User: How can a nanobody grip a patch that mixes greasy side chains with charged ones, covering the first kind without leaving the second unpaired? My target is a DNA gyrase inhibitory protein from Gammaproteobacteria.

Target: MNYEIKQEEKRTVAGFHLVGPWEQTVKKGFEQLMMWVDSKNIVPKEWVAVYYDNPDETPAEKLRCDTVVTVPGYFTLPENSEGVILTEITGGQYAVAGSSCSR

Starting nanobody: QVQLVESGGGSVQAGGSLRLSCAASGNIDRIAIMGWFRQAPGKEREGVAALFKIADITYYADSVKGRFTVSLDNAKNTVYLQMNSLKPEDTALYYCAAAVDGTLRSFLRGGVADYWGQGTQVTVSA

This is the structural model for those sequences.
């Protein structure tokens, strides 16, 4: 069993979890995220959309996504970060911000 | 490895309209922000409008808000600047720019961009 690729892609991310049609929620989520990042003077490294569902099998109103930025592993949420999730994602879990998936 | 090519500049009477285009090519997958700057003779370059490519979120300089619209055609990787109600003070060399990271604020106000086009002239006569 191969070894080298699987663990290295853990990333600490911060942002918002959204439910609903991705063509609406991804935009709304990144809008919220950009406002939060600006207000807290966070230096974003990587903007990521995480898609949790298959749109062929899940109704649009139940589709789940996260809109997040990569932050250092030592990062903690600043004061007044209501609704912001802080979590880790693995290298196989994220998708390119949805342009091919959402069409 | 990203190239930005502007087009659509020209001369127009005050009150008129122009639409600028910026076609992006090359290794564009990591571009997060695209937008427009302008430099009038004897003035510093200033941010005009920008958009966040992933989510089509836009920001505008106060001087153009309500008159200019920035938009993206994702399929063509082309950013447009629709300029309406043009004024003589809009006369400038307009540059397309792109950034891999950062925010719309750092882009527009800070002038922080990784790639720049060569510019297209817009001239608005009274």
């Amino acid at each position: 069993m191969n070894y080298e690729i699987k663990q290295e892609e853990k990333r600490t991310v911060a942002g918002f979890h959204l439910v609903g049609p991705w063509e609406q929620t991804v935009k709304k989520g990144f809008e919220q995220l950009m406002m939060w990042v600006d207000s807290k003077n966070i230096v974003p490294k990587e903007w990521v959309a995480v898609y949790y569902d298959n749109p062929d099998e899940t109704p649009a109103e139940k589709l789940r996504c996260d809109t997040v930025v990569t932050v250092p592993g030592y990062f903690t949420l600043p004061e007044n970060s209501e609704g912001v999730i802080l979590t880790e994602i693995t290298g196989g879990q994220y998708a390119v911000a949805g342009s091919s998936c959402s069409r | 490895q990203v190239q930005l090519v502007e087009s659509g500049g020209g001369s127009v009477q005050a009150g008129g309209s122009l639409r600028l285009s910026c076609a992006a090519s090359g290794n564009i997958d990591r571009i997060a922000i695209m937008g427009w700057f302008r430099q009038a003779p004897g003035k510093e370059r200033e941010g005009v409008a920008a958009l966040f490519k992933i989510a089509d979120i836009t920001y505008y300089a106060d001087s153009v808000k309500g008159r200019f619209t920035v938009s993206l055609d994702n399929a063509k990787n082309t950013v447009y600047l629709q300029m309406n109600s043009l004024k003589p003070e809009d006369t400038a060399l307009y540059y397309c720019a792109a950034a891999v990271d950062g925010t719309l604020r750092s882009f527009l106000r800070g002038g922080v961009a990784d790639y720049w086009g060569q510019g297209t002239q817009v001239t608005v006569s009274a």

Model: It needs a matching shape and well-placed polar partners. All structures and binding outcomes here are computed, not measured. Mutations are always in the nanobody, and numbering runs sequentially along each chain rather than by an antibody scheme.

User: What does S106R do, in CDR3?

Model: The starting design has no reliable pose, so Ser106 has no assignable contacts. The mutation is predicted to improve binding, making this candidate the current lead. Arg106 forms a salt bridge with target Asp38 and hydrogen-bonds to the backbone of target Val37 and Ile42. Its long, positive side chain probably anchors the loop at this helix end.

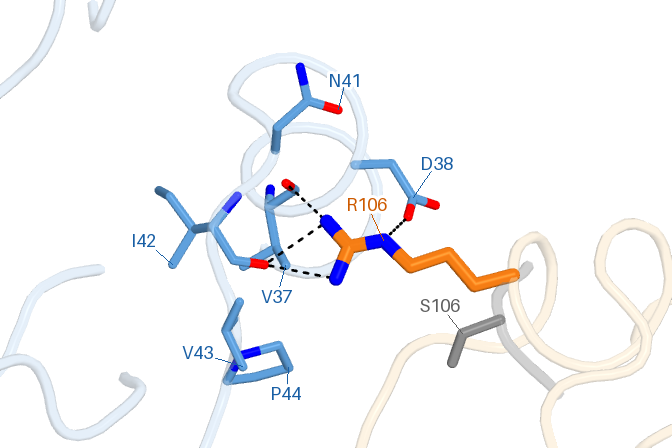
S106R near target Val37, Asp38 and Ile42, with the old side chain gray, the new orange and target residues blue. Each close-up shows one of several predicted models, with close polar atoms joined by dashes; the description keeps to bonds found in a majority of the models.

User: What about I54V, D101E and T103L?

Model: Ile54 in CDR2 rests on target Phe30 and Trp47. In CDR3, Asp101 grazes target Pro44, while Thr103 packs against target Met34, Val37, Asp38 and Trp47 and hydrogen-bonds to Asp38. The candidate scores far below the current lead, with no dependable pose. Leucine cannot make that hydrogen bond, one possible cause among three changes.

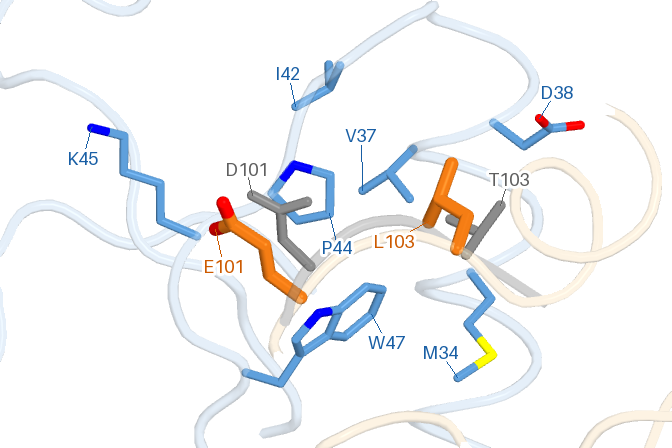
T103L and D101E near target Met34, Asp38, Pro44 and Trp47.

User: And I28T, D101H and G110T?

Model: Ile28 in CDR1 and Gly110 in CDR3 make no lasting target contact; Asp101 just brushes target Pro44. The trio is predicted to boost binding and is carried forward. His101 packs on target Lys45, Ile54 gains target Ala97, and neither threonine engages. The histidine ring may help, though its share cannot be separated.

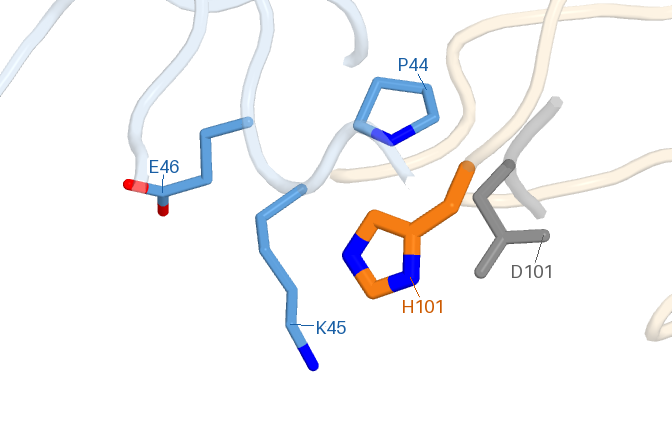
D101H beside target Pro44, Lys45 and Glu46.

User: How do R30S, R109E and V112L fare?

Model: Arg30 in CDR1 skims target Ala97; Arg109 and Val112 in CDR3 have no steady target partner. These mutations are predicted to diminish binding sharply and are dropped. None of the new residues holds onto the target, so contacts leave the loss unexplained.

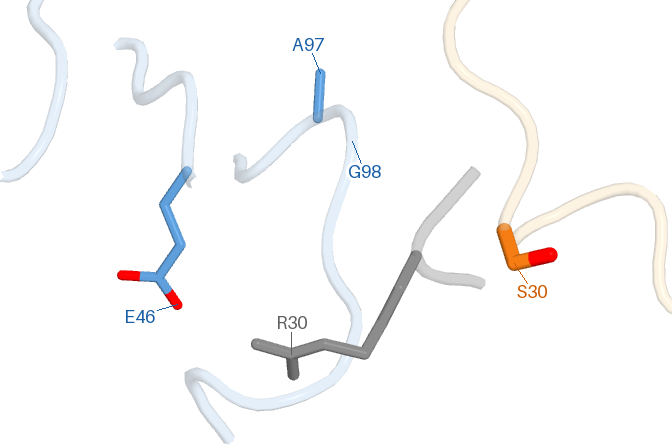
R30S near target Glu46, Ala97 and Gly98.

User: Suppose R30S and R109E come with A99I instead?

Model: Ala99, also in CDR3, has no stable target contact. This candidate scores far above the current lead and replaces it. The three new residues stay off the target, but His101 gains a hydrogen bond to target Lys45's backbone, while Ile54 loses target Ala97. An indirect effect on loop shape is plausible. The two shared mutations are evidently tolerable in this company, but neither A99I nor V112L is isolated.

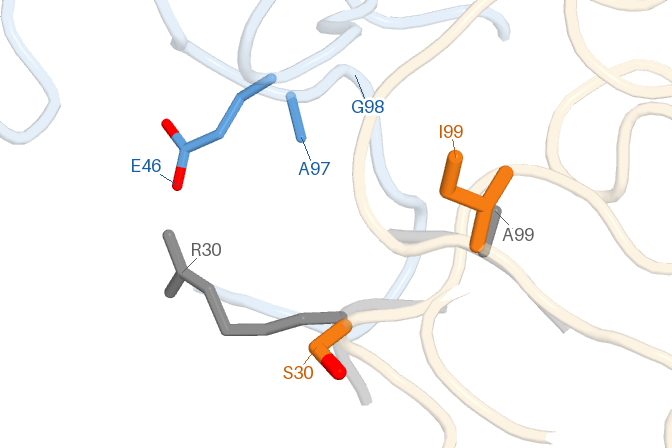
R30S and A99I, with target Glu46, Ala97 and Gly98.

User: What happens with G102P, T103N and R106G?

Model: Gly102's backbone hydrogen-bonds to target Trp47, Thr103 sits between the target's helix and strand, and Arg106 holds target Val37, Asp38, Asn41 and Ile42. The set is predicted to impair binding severely, and no trustworthy pose remains. Proline lacks a backbone NH and glycine cannot form a salt bridge, so several anchors probably fail together.

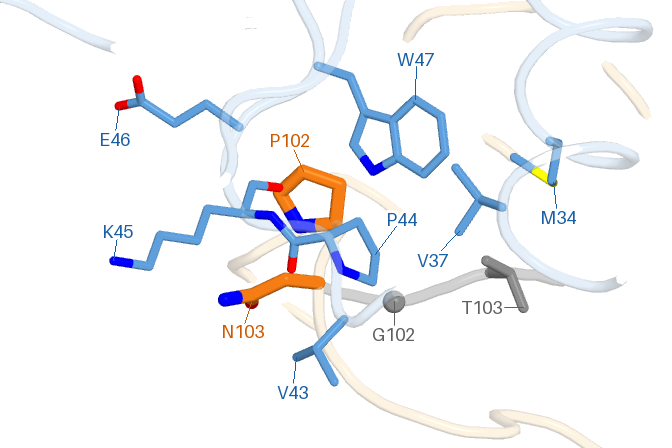
T103N and G102P overlaid on the earlier pose, near target Met34, Val37 and Trp47.

User: What about D56E alone, in CDR2?

Model: Asp56 lightly touches target Lys27. Predicted binding is essentially unchanged, so the current lead stays. Glu56 keeps the same charge and faint contact, suggesting that extra length adds little here.

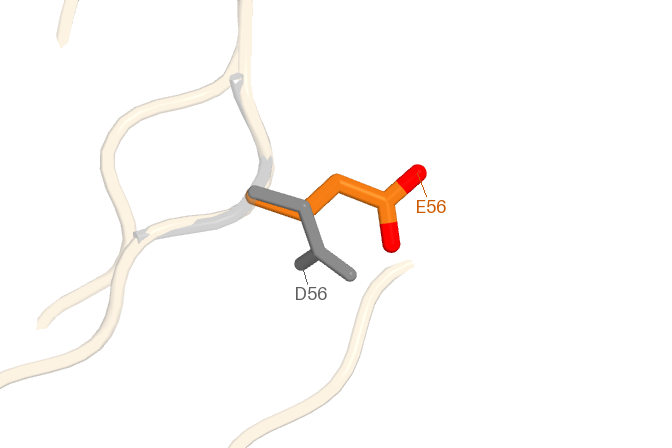
D56E, with no target residue close enough to draw.

User: And A55D, H101N and L104S?

Model: Ala55 in CDR2 packs on target Phe30, and Leu104 in CDR3 on target Met34. His101 lies along target Lys45 and Glu46, keeping its hydrogen bond. The candidate falls far below the current lead in predicted binding and cannot be placed reliably. Polar groups against two greasy residues may be costly, as may losing the ring.

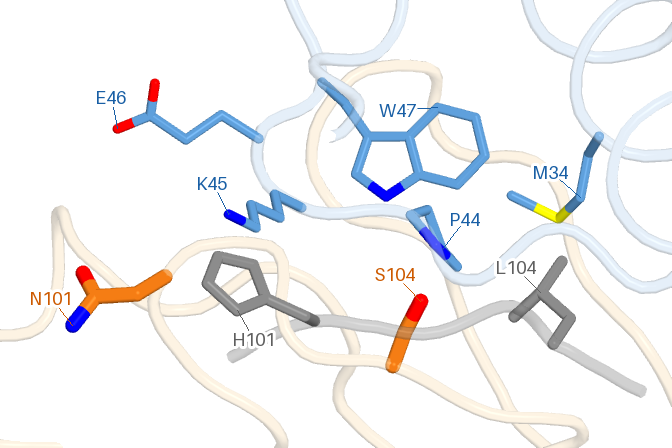
H101N and L104S overlaid on the earlier pose, near target Met34, Lys45 and Glu46.

User: How about A32N, H101D and T103F?

Model: Ala32 in CDR1 grazes target Trp47, His101 holds target Lys45, and Thr103 bonds to target Asp38. Together the mutations are predicted to diminish binding greatly, leaving the pose uncertain. Phenylalanine may be too bulky for threonine's niche, and aspartate gives up histidine's packing surface.

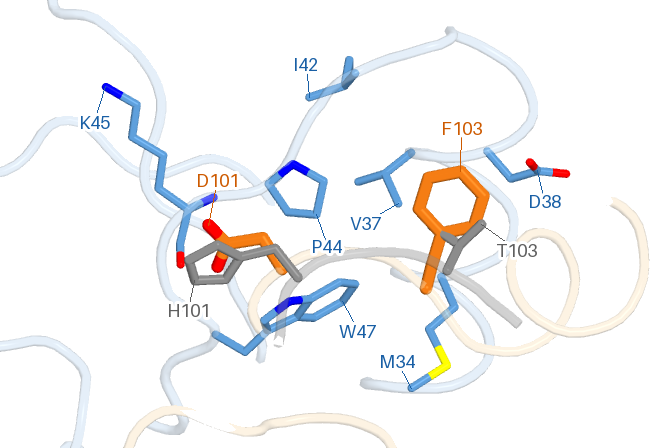
T103F and H101D near target Met34, Asp38, Lys45 and Trp47.

User: What do F52L, L104F and R105E do?

Model: Phe52 in CDR2 covers target Phe30, Met34 and Trp47. Leu104 also meets Met34, and Arg105 brushes target Asp38. This candidate scores well below the current lead and lacks a credible pose. Swapping the hydrophobic shapes could spoil the fit, and glutamate could repel Asp38.

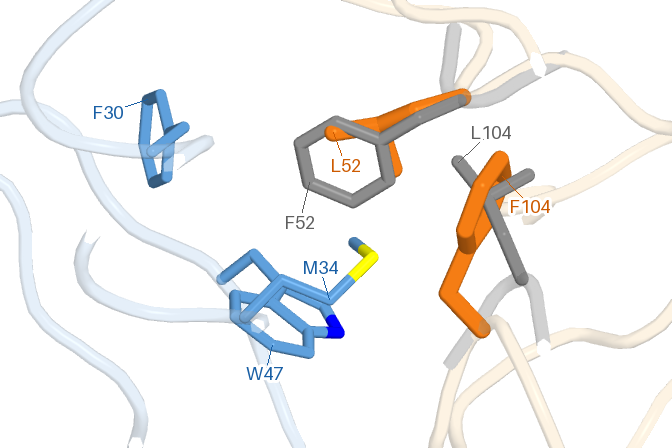
F52L and L104F overlaid on the earlier pose, with target Phe30, Met34 and Trp47.

User: And F52L with I54V and R106N?

Model: Phe52 and Ile54 share target Phe30 and Trp47, with Phe52 also on Met34; Arg106 pairs with target Asp38. The combination is predicted to impair binding heavily. In a shifted pose, Leu52 keeps only Trp47, Val54 keeps both partners and adds target Gly98, and Asn106 disengages. His101 loses its hydrogen bond, and Thr103 trades packing on Asp38 and Trp47 for target Pro44. The shorter side chains at 52 and 106 seem the likeliest causes.

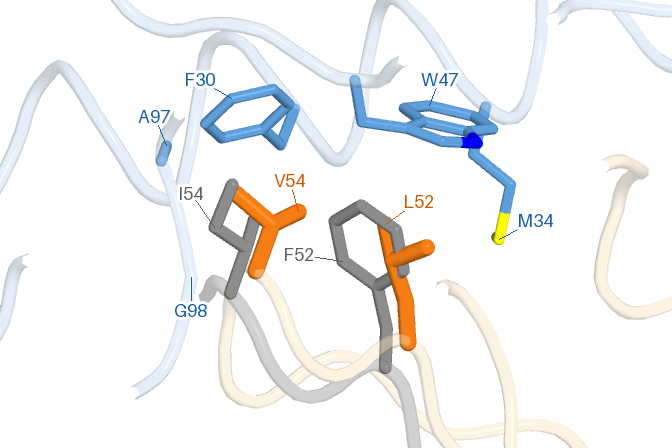
I54V and F52L near target Phe30, Met34, Trp47 and Gly98.

User: What about A55Y, D56Q and T103I?

Model: Ala55 meets target Phe30, Asp56 skims target Lys27, and Thr103 bonds to target Asp38. The result scores far below the current lead, with no convincing pose. Isoleucine keeps threonine's branching but lacks its hydroxyl, and tyrosine may crowd Phe30; either could matter.

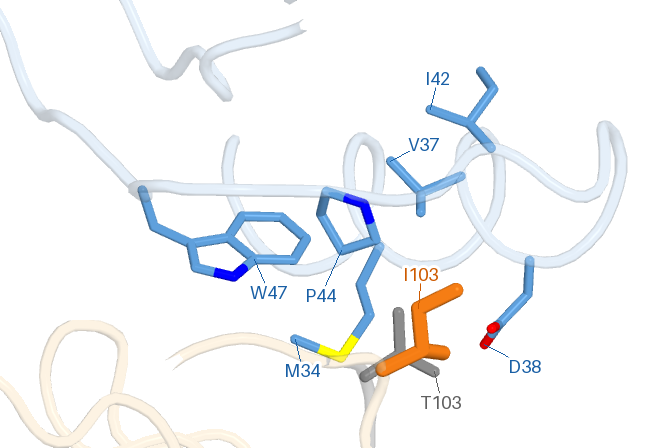
T103I overlaid on the earlier pose, near target Met34, Val37, Asp38 and Trp47.

User: What does T103S do by itself?

Model: Thr103 combines its hydrogen bond with packing on target Met34, Val37, Asp38 and Trp47. Removing its methyl group is predicted to diminish binding sharply. Ser103 still bonds to Asp38 but loses the packing. Arg106 also loses its salt bridge, its bond to target Val37 and its contact with target Asn41. The methyl apparently seats the loop, so a hydroxyl alone is insufficient.

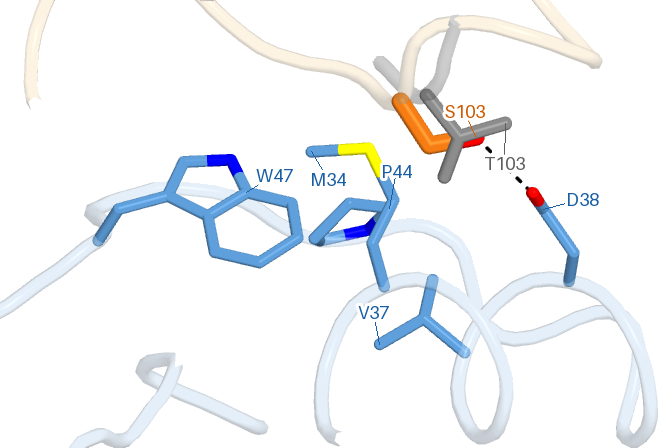
T103S among target Met34, Val37, Asp38 and Trp47.

User: And F52Y, G102L and T103P?

Model: Phe52 lies on target Phe30, Met34 and Trp47, Gly102 bonds to that tryptophan, and Thr103 packs against it. The candidate is predicted to impair binding severely, and its placement is unreliable. Leucine and proline may distort the loop, while tyrosine brings a hydroxyl to a greasy patch.

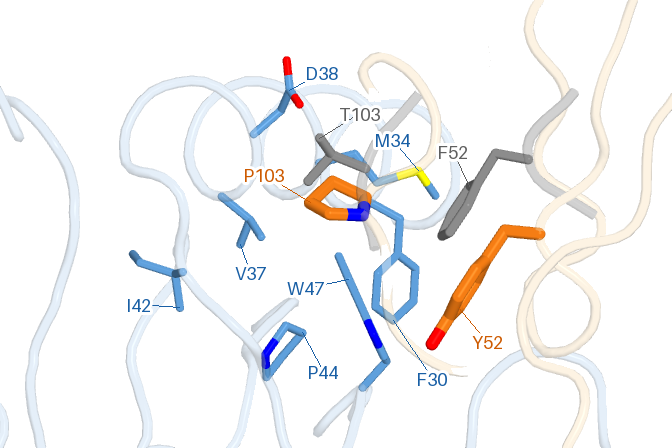
T103P and F52Y near target Phe30, Met34, Asp38 and Trp47.

User: How does A32G fare?

Model: Ala32 only just reaches target Trp47. The candidate scores about level with the current lead, which is retained. Gly32 loses that touch, so it probably contributes little.

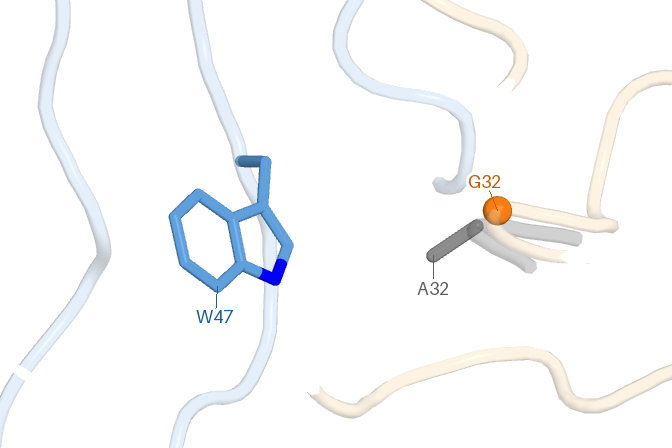
A32G beside target Trp47.

User: What about I54W, H101Y and L104V?

Model: Ile54 packs on target Phe30 and Trp47, His101 on target Lys45 and Glu46, and Leu104 on target Met34. These mutations are predicted to diminish binding greatly, and no firm pose emerges. The larger rings may not fit, and valine may fall short of Met34.

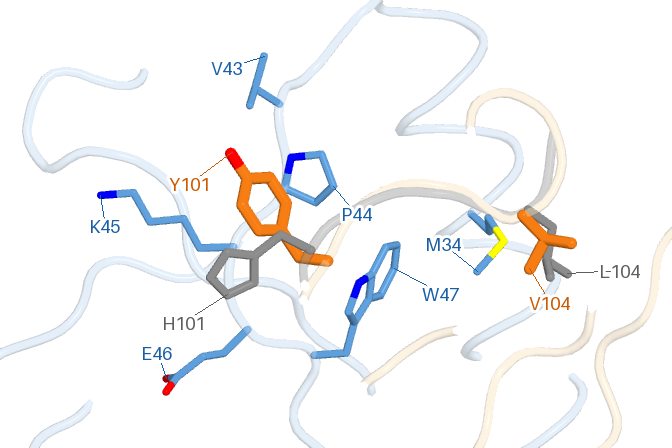
H101Y and L104V overlaid on the earlier pose, near target Met34, Lys45 and Glu46.

User: Which design comes out best overall?

Model: The one carrying I28T, R30S, A99I, D101H, S106R, R109E and G110T. It scores far above the start and has a confidently predicted interface.

Final nanobody: QVQLVESGGGSVQAGGSLRLSCAASGNTDSIAIMGWFRQAPGKEREGVAALFKIADITYYADSVKGRFTVSLDNAKNTVYLQMNSLKPEDTALYYCAAIVHGTLRRFLETGVADYWGQGTQVTVSA

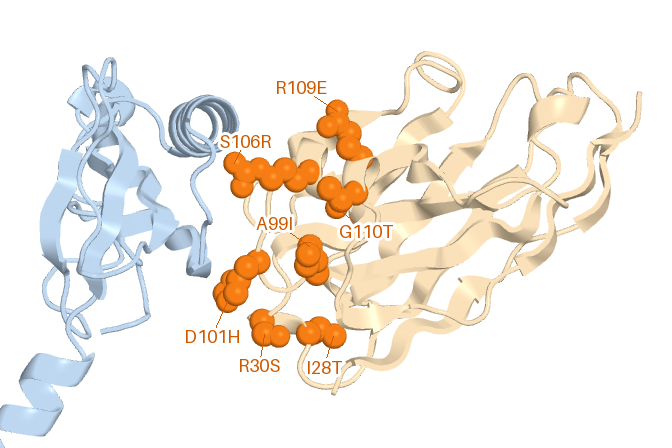
The whole final complex, with the target pale blue, the binder pale orange and side chains that differ from the start as orange spheres.

User: So what does this target want from a binder?

Model: The predictions favor hydrophobic cover over target Phe30, Met34 and Trp47, supplied by the nanobody's Phe52, Ile54, Ala55 and Leu104. Nanobody Ile57 adds packing on target Lys27, Phe30 and Glu31. In CDR3, they favor histidine at 101 and glycine at 102 for hydrogen bonds to the target strand, threonine at 103 for both packing and bonding to target Asp38, and arginine at 106 for that same acid and the nearby backbone.

The evidence is clearest for 103 and 106, since the other main contacts change only in groups or not at all. Positions 32 and 56 tolerate the small changes tried. Avoid replacing Thr103, shortening Arg106, or adding bulk or polarity against the hydrophobic patch, and do not assume that residues off the interface are free to change.